Student: An arginine on one helix of this target, a hemerythrin domain-containing protein from Micromonosporaceae, meets a tyrosine, a methionine and an aspartate of a 70-residue minibinder.

Target: MSDAVTLIQQDHRTLAALLDRMRDPAADRATLVEDTVARATAHLRAEEKVYPILAGTDPVEYGEVHRGVPASGEVEERLRILRAADPDDAEFDRALRELTMVFTRHVGEEEAELLLHAGRRIDPDTLSAATAIFDARRRQELRVYGIDDTSG

Starting binder: SKELLLLAAKFYQAMDGKMMDKMAEVIHELVAHPEKFKSPDDIIDLYLSKAKDLSPEELAKSFAAFAKYA

This is the structural model for those sequences.
């Protein structure tokens, strides 16, 4: 099984692709929105559990460099707004642009931190535990939406 | 120790809902303060201290998870 860093990056690519597909007015936006909400929510819940585990390998360095875990609440709020918008309304396009901006910033900040920590050689057992926790929580959240997704 | 961290991760994988939330708190403490944990009992004791709002059914499932791996 891929490790937690790889799984997080794979989720980011999947979510970015879903957001990009929603830009096409001819796409089935209602279905894409529900798929995106499910996958983004599962991703955010799972990474919340993993961040403190990765931070614990060097609390001084992690806390000072990172300055805190990127706030998932802003992404979640934009997801809620997008989900409530009529796909045929101009409000949908605006909500999609705002979600895309917030999500892209979240990804950029998170992946910069993951690269920093990868360059410092994370303890294999800590990474294994983080991977198990990320995968288990992500799959539990997806089951709430009726999605049986396997990690890559 | 790293063995205790891997064990706690196995407990976590056997849980769901509120039980996962409680075990995550324990795992975060184990990572931040590993010196406080000398045996599986230390993990279980801390979990139970955080589990006061779990139902009897949830507690029974917790003990099943502990028995499976400890």
């Amino acid at each position: 099984m891929s490790d937690a860093v790889t799984l997080i990056q794979q989720d980011h690519r999947t979510l970015a692709a879903l957001l990009d597909r929603m830009r096409d007015p001819a796409a089935d936006r209602a279905t894409l929105v529900e798929d995106t909400v499910a996958r983004a929510t599962a991703h955010l819940r799972a990474e919340e559990k993993v961040y403190p585990i990765l931070a614990g390998t060097d609390p001084v360095e992690y806390g000072e460099v990172h300055r805190g875990v990127p706030a998932s609440g802003e992404v979640e709020e934009r997801l809620r707004i997008l989900r409530a918008a009529d796909p045929d309304d101009a409000e949908f396009d605006r909500a999609l642009r705002e979600l895309t901006m917030v999500f892209t910033r979240h990804v950029g900040e998170e992946e910069a931190e993951l690269l920093l920590h990868a360059g410092r050689r994370i303890d294999p057992d800590t990474l294994s535990a983080a991977t198990a926790i990320f995968d288990a929580r992500r799959r539990q959240e997806l089951r709430v939406y009726g999605i049986d997704d396997t990690s890559g | 120790s790293k063995e205790l961290l891997l064990l706690a991760a196995k407990f976590y994988q056997a849980m769901d809902g509120k039980m996962m939330d409680k075990m995550a708190e324990v795992i975060h403490e184990l990572v931040a303060h590993p010196e406080k944990f000398k045996s599986p009992d230390d993990i279980i004791d801390l979990y139970l201290s955080k589990a006061k709002d779990l139902s009897p059914e949830e507690l029974a499932k917790s003990f099943a998870a502990f028995a499976k791996y400890a």

Tutor: That is target Arg137, on a surface covered by the binder's first two helices. All structures and outcomes here are computed predictions, with nothing measured experimentally.

Student: Binder Tyr12 lies against target Ile133, Ala136 and Arg137, and binder Ala24 against target Lys49. What do Tyr12→Thr and Ala24→Lys do?

Tutor: The pair scores far below the start, with no reliable placement. Losing the ring or putting a positive charge beside Lys49 could be responsible.

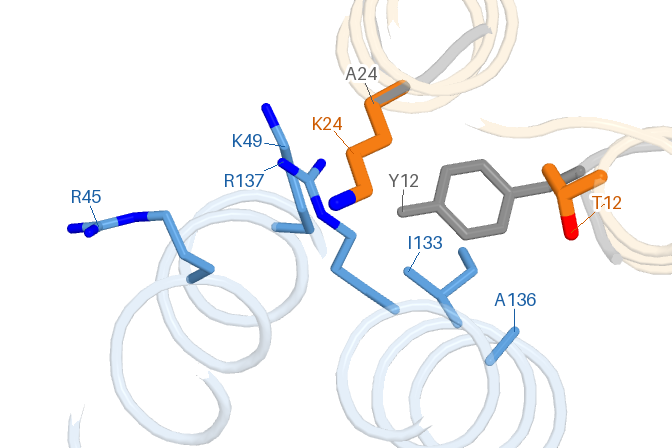
Tyr12→Thr and Ala24→Lys overlaid on the earlier pose near target Lys49 and Arg137, with old side chains gray, new ones orange and target residues blue. Each close-up shows one of several predicted models, with close polar atoms joined by dashes; a bond that most other predictions lack is treated as absent in the text.

Student: Binder His28 touches target Pro52 and hydrogen-bonds to the target backbone at Lys49. What about His28→Lys?

Tutor: It scores far below the start, and the docking becomes uncertain. A flexible, charged chain may be a poor replacement for the compact ring.

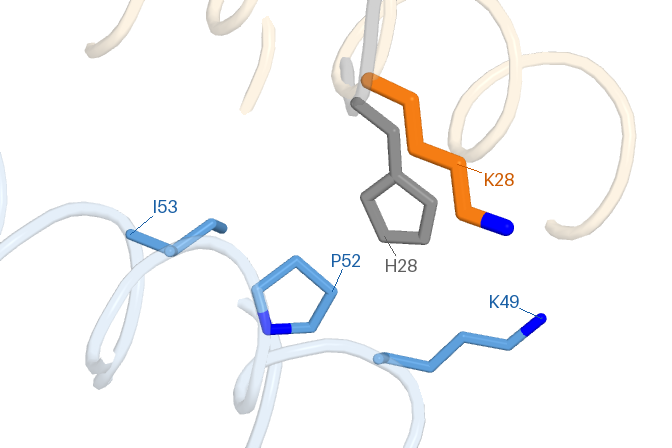
His28→Lys beside target Lys49, Pro52 and Ile53.

Student: And Asp16→Asn, at a binder loop residue touching target Gln140?

Tutor: That scores far below the start, without a dependable pose. The shape hardly changes, so charge may matter, though this contact doesn't explain why.

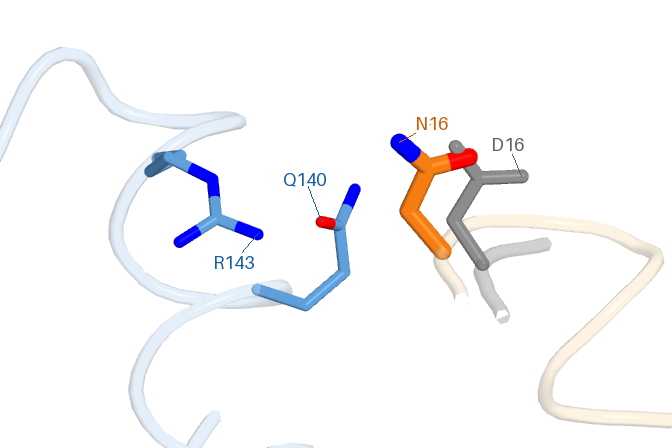
Asp16→Asn near target Gln140 and Arg143.

Student: Binder Lys2 salt-bridges target Asp123 and touches Asp125, while binder Val31 meets target Ile53 and Gly56. How do Lys2→Leu and Val31→Tyr fare?

Tutor: They score far below the start, leaving the placement unresolved. Leucine cannot form the salt bridge, but neither substitution is tested alone.

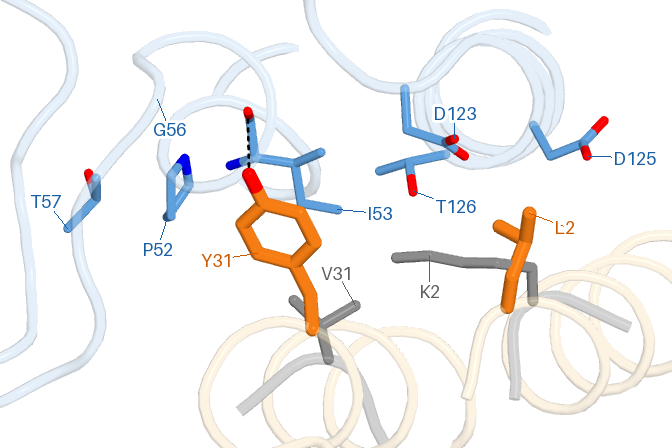
Lys2→Leu and Val31→Tyr with target Asp123, Asp125, Ile53 and Gly56.

Student: Binder Leu5 rests on target Thr126 and Ala129. What if Leu5→Val accompanies Val31→Ala?

Tutor: This trial scores far below the start, and no clear pose emerges. Shortening both side chains probably removes useful hydrophobic packing.

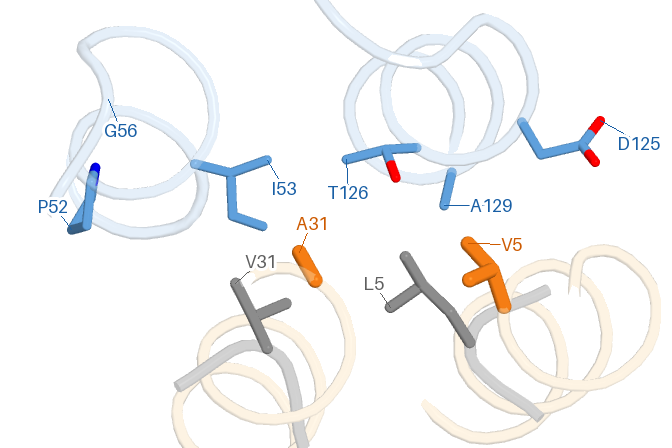
Leu5→Val and Val31→Ala with target Thr126, Ala129 and Ile53.

Student: What about Ala24→Ser, where the binder's second helix meets target Lys49?

Tutor: It scores above the start and becomes the running best. Serine only grazes Lys49, so contacts explain little, though a small polar group may suit these charged surroundings.

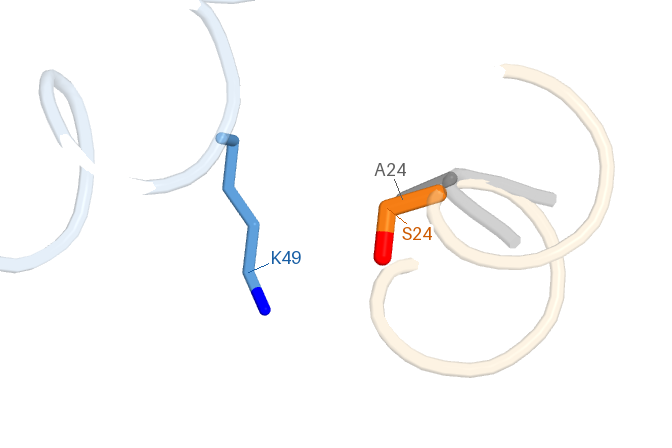
Ala24→Ser beside target Lys49.

Student: Binder Tyr12 leans on target Arg137, and binder Asp21 forms a salt bridge with it. What follows from Tyr12→Arg with Asp21→Gln?

Tutor: The design scores far below the running best and cannot be placed reliably. Adding a positive charge while removing a negative one plausibly disfavors the approach to Arg137.

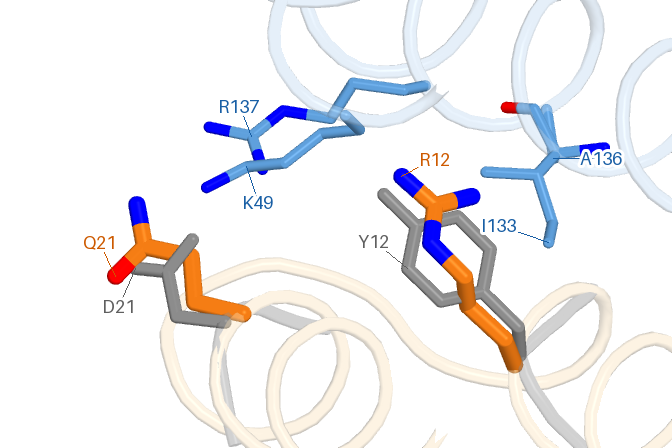
Tyr12→Arg and Asp21→Gln overlaid on the earlier pose near target Lys49 and Arg137.

Student: Binder Ser24 brushes target Lys49, and binder Lys36, in a loop, has no lasting target contact. How about Ser24→Asp with Lys36→Asn?

Tutor: Together they score above the running best, and both carry forward. Asp24 salt-bridges target Lys49 and Arg137, while Asn36 stays uninvolved. Binder Tyr12 gains a hydrogen bond to Arg137, and binder His28 loses its contacts. Charge pairing is the likely benefit, although Asp24 is not tested alone.

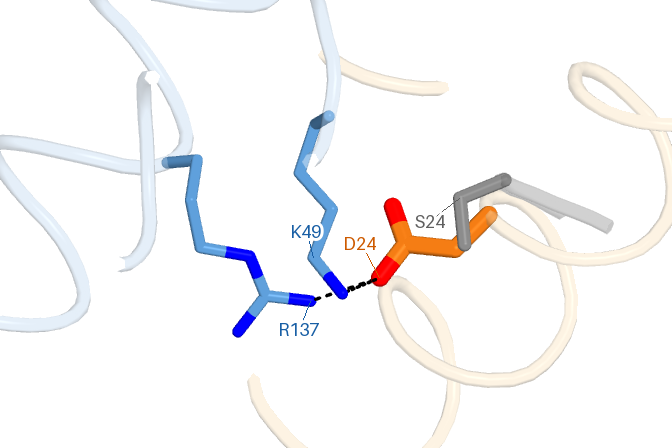
Ser24→Asp with target Lys49 and Arg137.

Student: What does Leu5→Tyr do to the binder's fit against target Thr126 and Ala129?

Tutor: It scores far below the running best, with no trustworthy pose. The long, polar-tipped ring may not fit where leucine does.

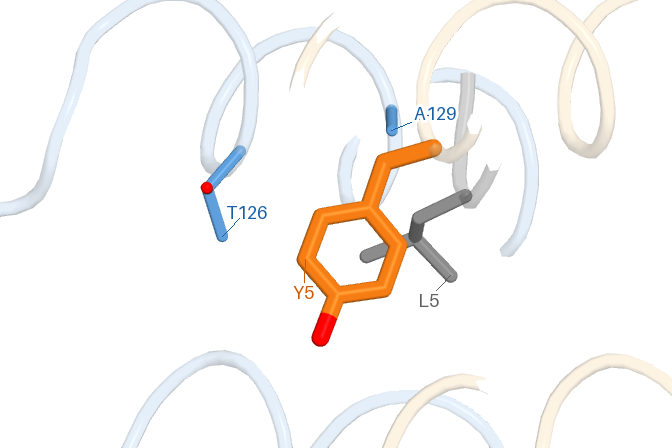
Leu5→Tyr near target Thr126 and Ala129.

Student: Lys61 and Phe63, in the binder's fourth helix, make no consistent target contact. What about Lys61→Arg and Phe63→Lys?

Tutor: This pair scores above the running best, and both are kept. Neither new residue engages the target steadily, so the contacts don't explain the gain.

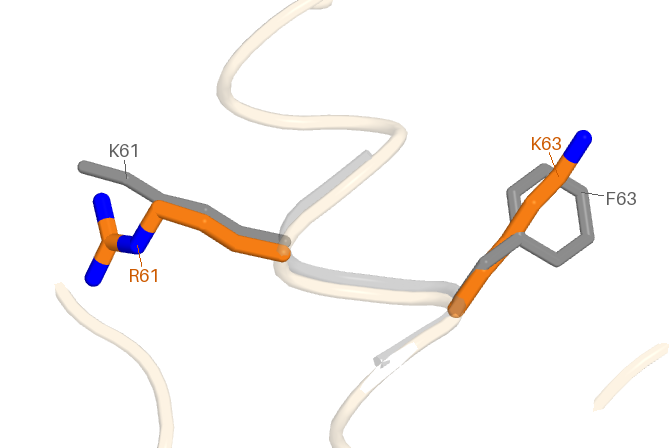
Lys61→Arg and Phe63→Lys, with no target residue close enough to draw.

Student: Binder Tyr12 now covers target Ile133, Ala136 and Arg137 and hydrogen-bonds to that arginine. What happens with Tyr12→Val?

Tutor: The variant scores below the running best. Valine just reaches Ala136, and binder Asp24 loses its bridge to target Lys49. Valine seems too short to do tyrosine's work.

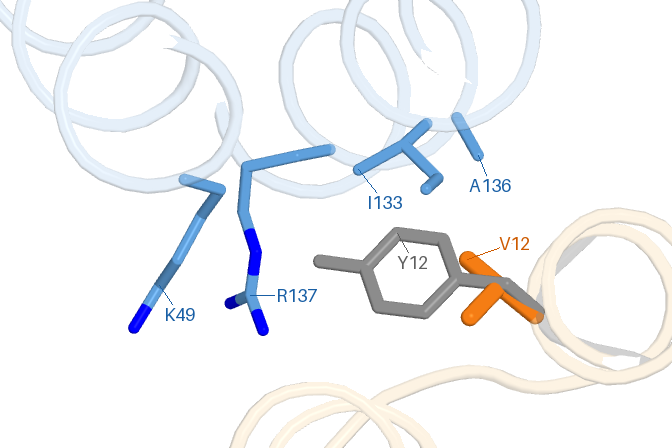
Tyr12→Val with target Lys49, Ile133, Ala136 and Arg137.

Student: Binder Lys2 still pairs with target Asp123, and binder Val31 now sits on target Pro52 and Ile53. And Lys2→Met with Val31→Ala?

Tutor: They score below the running best. Met2 only skims the acidic patch and Ala31 retains just Ile53, although binder His28 regains its contacts. The lost salt bridge or the reduced packing could be the cost.

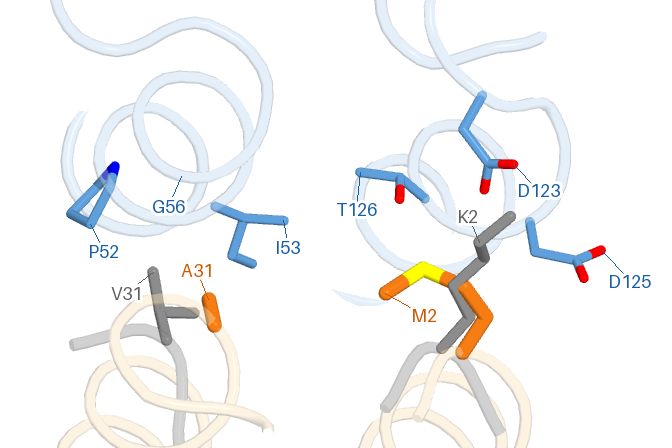
Lys2→Met and Val31→Ala with target Asp123, Asp125, Pro52 and Ile53.

Student: Binder Ala9 nestles against target Ala129 and Ile133. Suppose Ala9→Tyr comes with Lys2→Gly?

Tutor: That design scores far below the running best, its position uncertain. Tyrosine may crowd a tight spot, while glycine removes the salt bridge and may loosen the helix.

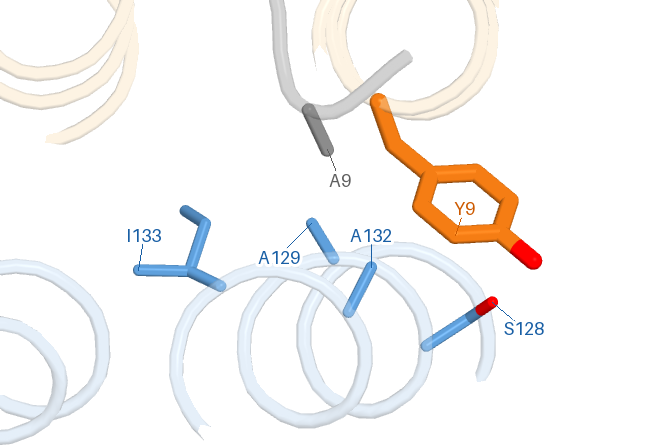
Ala9→Tyr near target Ala129, Ala132 and Ile133.

Student: What about Leu5→Phe, at the binder's contact with target Thr126 and Ala129?

Tutor: It scores below the running best. The ring additionally reaches target Ile53, Ala130 and Ile133, but binder Ile27 loses Ile53. As with tyrosine here, extra bulk may disturb the fit, so more contacts need not help.

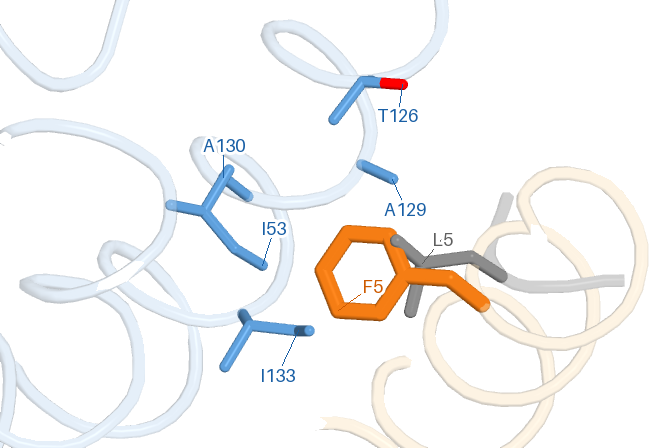
Leu5→Phe among target Ile53, Thr126, Ala129, Ala130 and Ile133.

Student: Tyr12→Phe removes the hydroxyl from the binder residue that hydrogen-bonds to target Arg137. How does it fare?

Tutor: It scores far below the running best. The ring keeps its packing, but the hydrogen bond disappears, as does binder Asp24's bridge to target Lys49. The hydroxyl may help organize this polar cluster. The contacts don't explain why valine costs less.

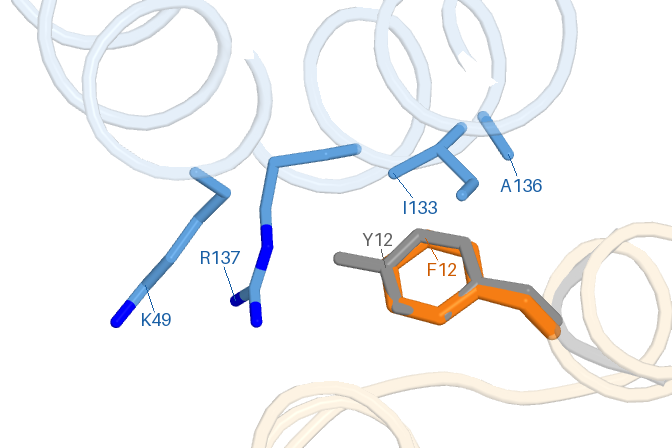
Tyr12→Phe with target Lys49, Ile133, Ala136 and Arg137.

Student: Binder Met20 touches target Ala136, Arg137 and Gln140, and binder Asp24 bridges target Lys49 and Arg137. What of Met20→Leu with Asp24→Ile?

Tutor: The pair scores about level with the running best and is not kept. Leu20 touches only Gln140 and Ile24 only Lys49. Position 24's salt bridges and binder Tyr12's hydrogen bond vanish, while binder His28 returns to target Lys49 and Pro52. That may compensate, suggesting the polar cluster is not the only workable arrangement.

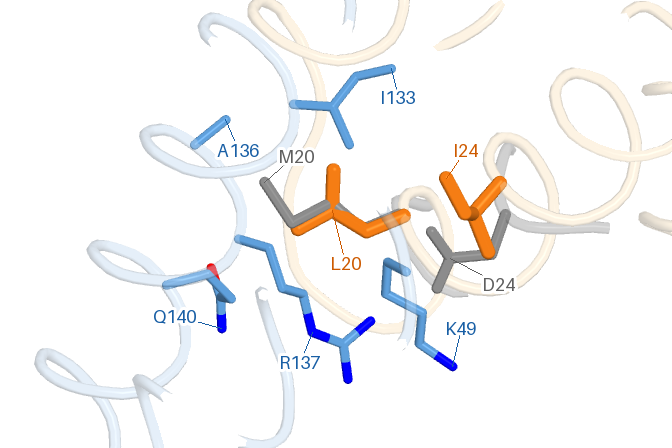
Met20→Leu and Asp24→Ile with target Lys49, Arg137 and Gln140.

Student: Binder Leu6 meets target Asp125 and Ala129, and binder Val31 meets target Pro52 and Ile53. What do Leu6→Ser and Val31→Tyr give?

Tutor: They score roughly level, so the running best stands. Ser6 makes only faint contact, while Tyr31 touches target Ile53 and Tyr62 and hydrogen-bonds to the target backbone at Gly56. Binder Ile27 loses Ile53, so gains and losses may cancel.

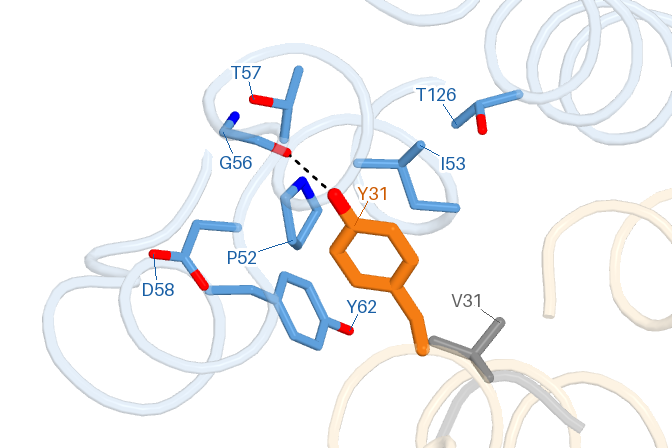
Val31→Tyr with target Ile53, Gly56 and Tyr62.

Student: Which design is best overall?

Tutor: The one carrying Ala24→Asp, reached through serine, plus Lys36→Asn, Lys61→Arg and Phe63→Lys. It scores far above the start, with a confidently predicted interface.

Final binder: SKELLLLAAKFYQAMDGKMMDKMDEVIHELVAHPENFKSPDDIIDLYLSKAKDLSPEELARSKAAFAKYA

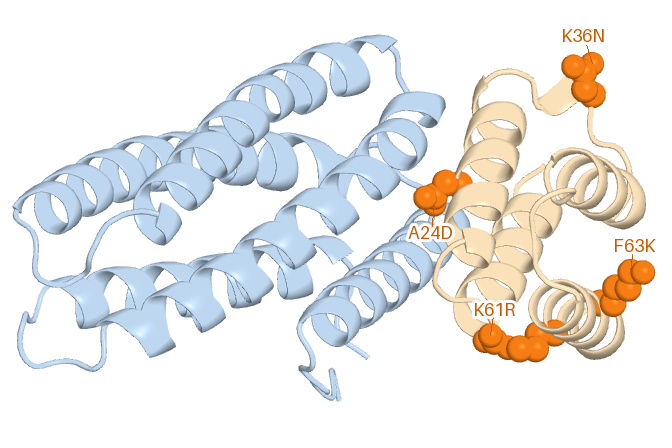
The final complex, with the target pale blue, the binder pale orange and side chains that differ from the start as orange spheres.

Student: So what does this target want from a binder?

Tutor: The predictions favor tyrosine at binder position 12, with its ring on target Ile133 and Ala136 and a hydrogen bond to Arg137. Nearby, they favor binder Asp21 and Asp24 facing target Arg137, with Asp24 also reaching Lys49, although Ile24 is tolerated alongside Leu20. At the edge, binder Lys2 suits target Asp123.

Modest hydrophobic side chains supply the remaining modelled packing: binder Leu5 and Ala9 around target Ala129, and binder Ile27 and Val31 on target Ile53. The predictions disfavor aromatic rings at position 5, every tested replacement of Tyr12 and, in the starting design, Asn16 or Lys28. Removing Lys2, enlarging Ala9, shrinking Val31 and placing lysine at 24 also look unfavorable, though that evidence comes only from paired substitutions.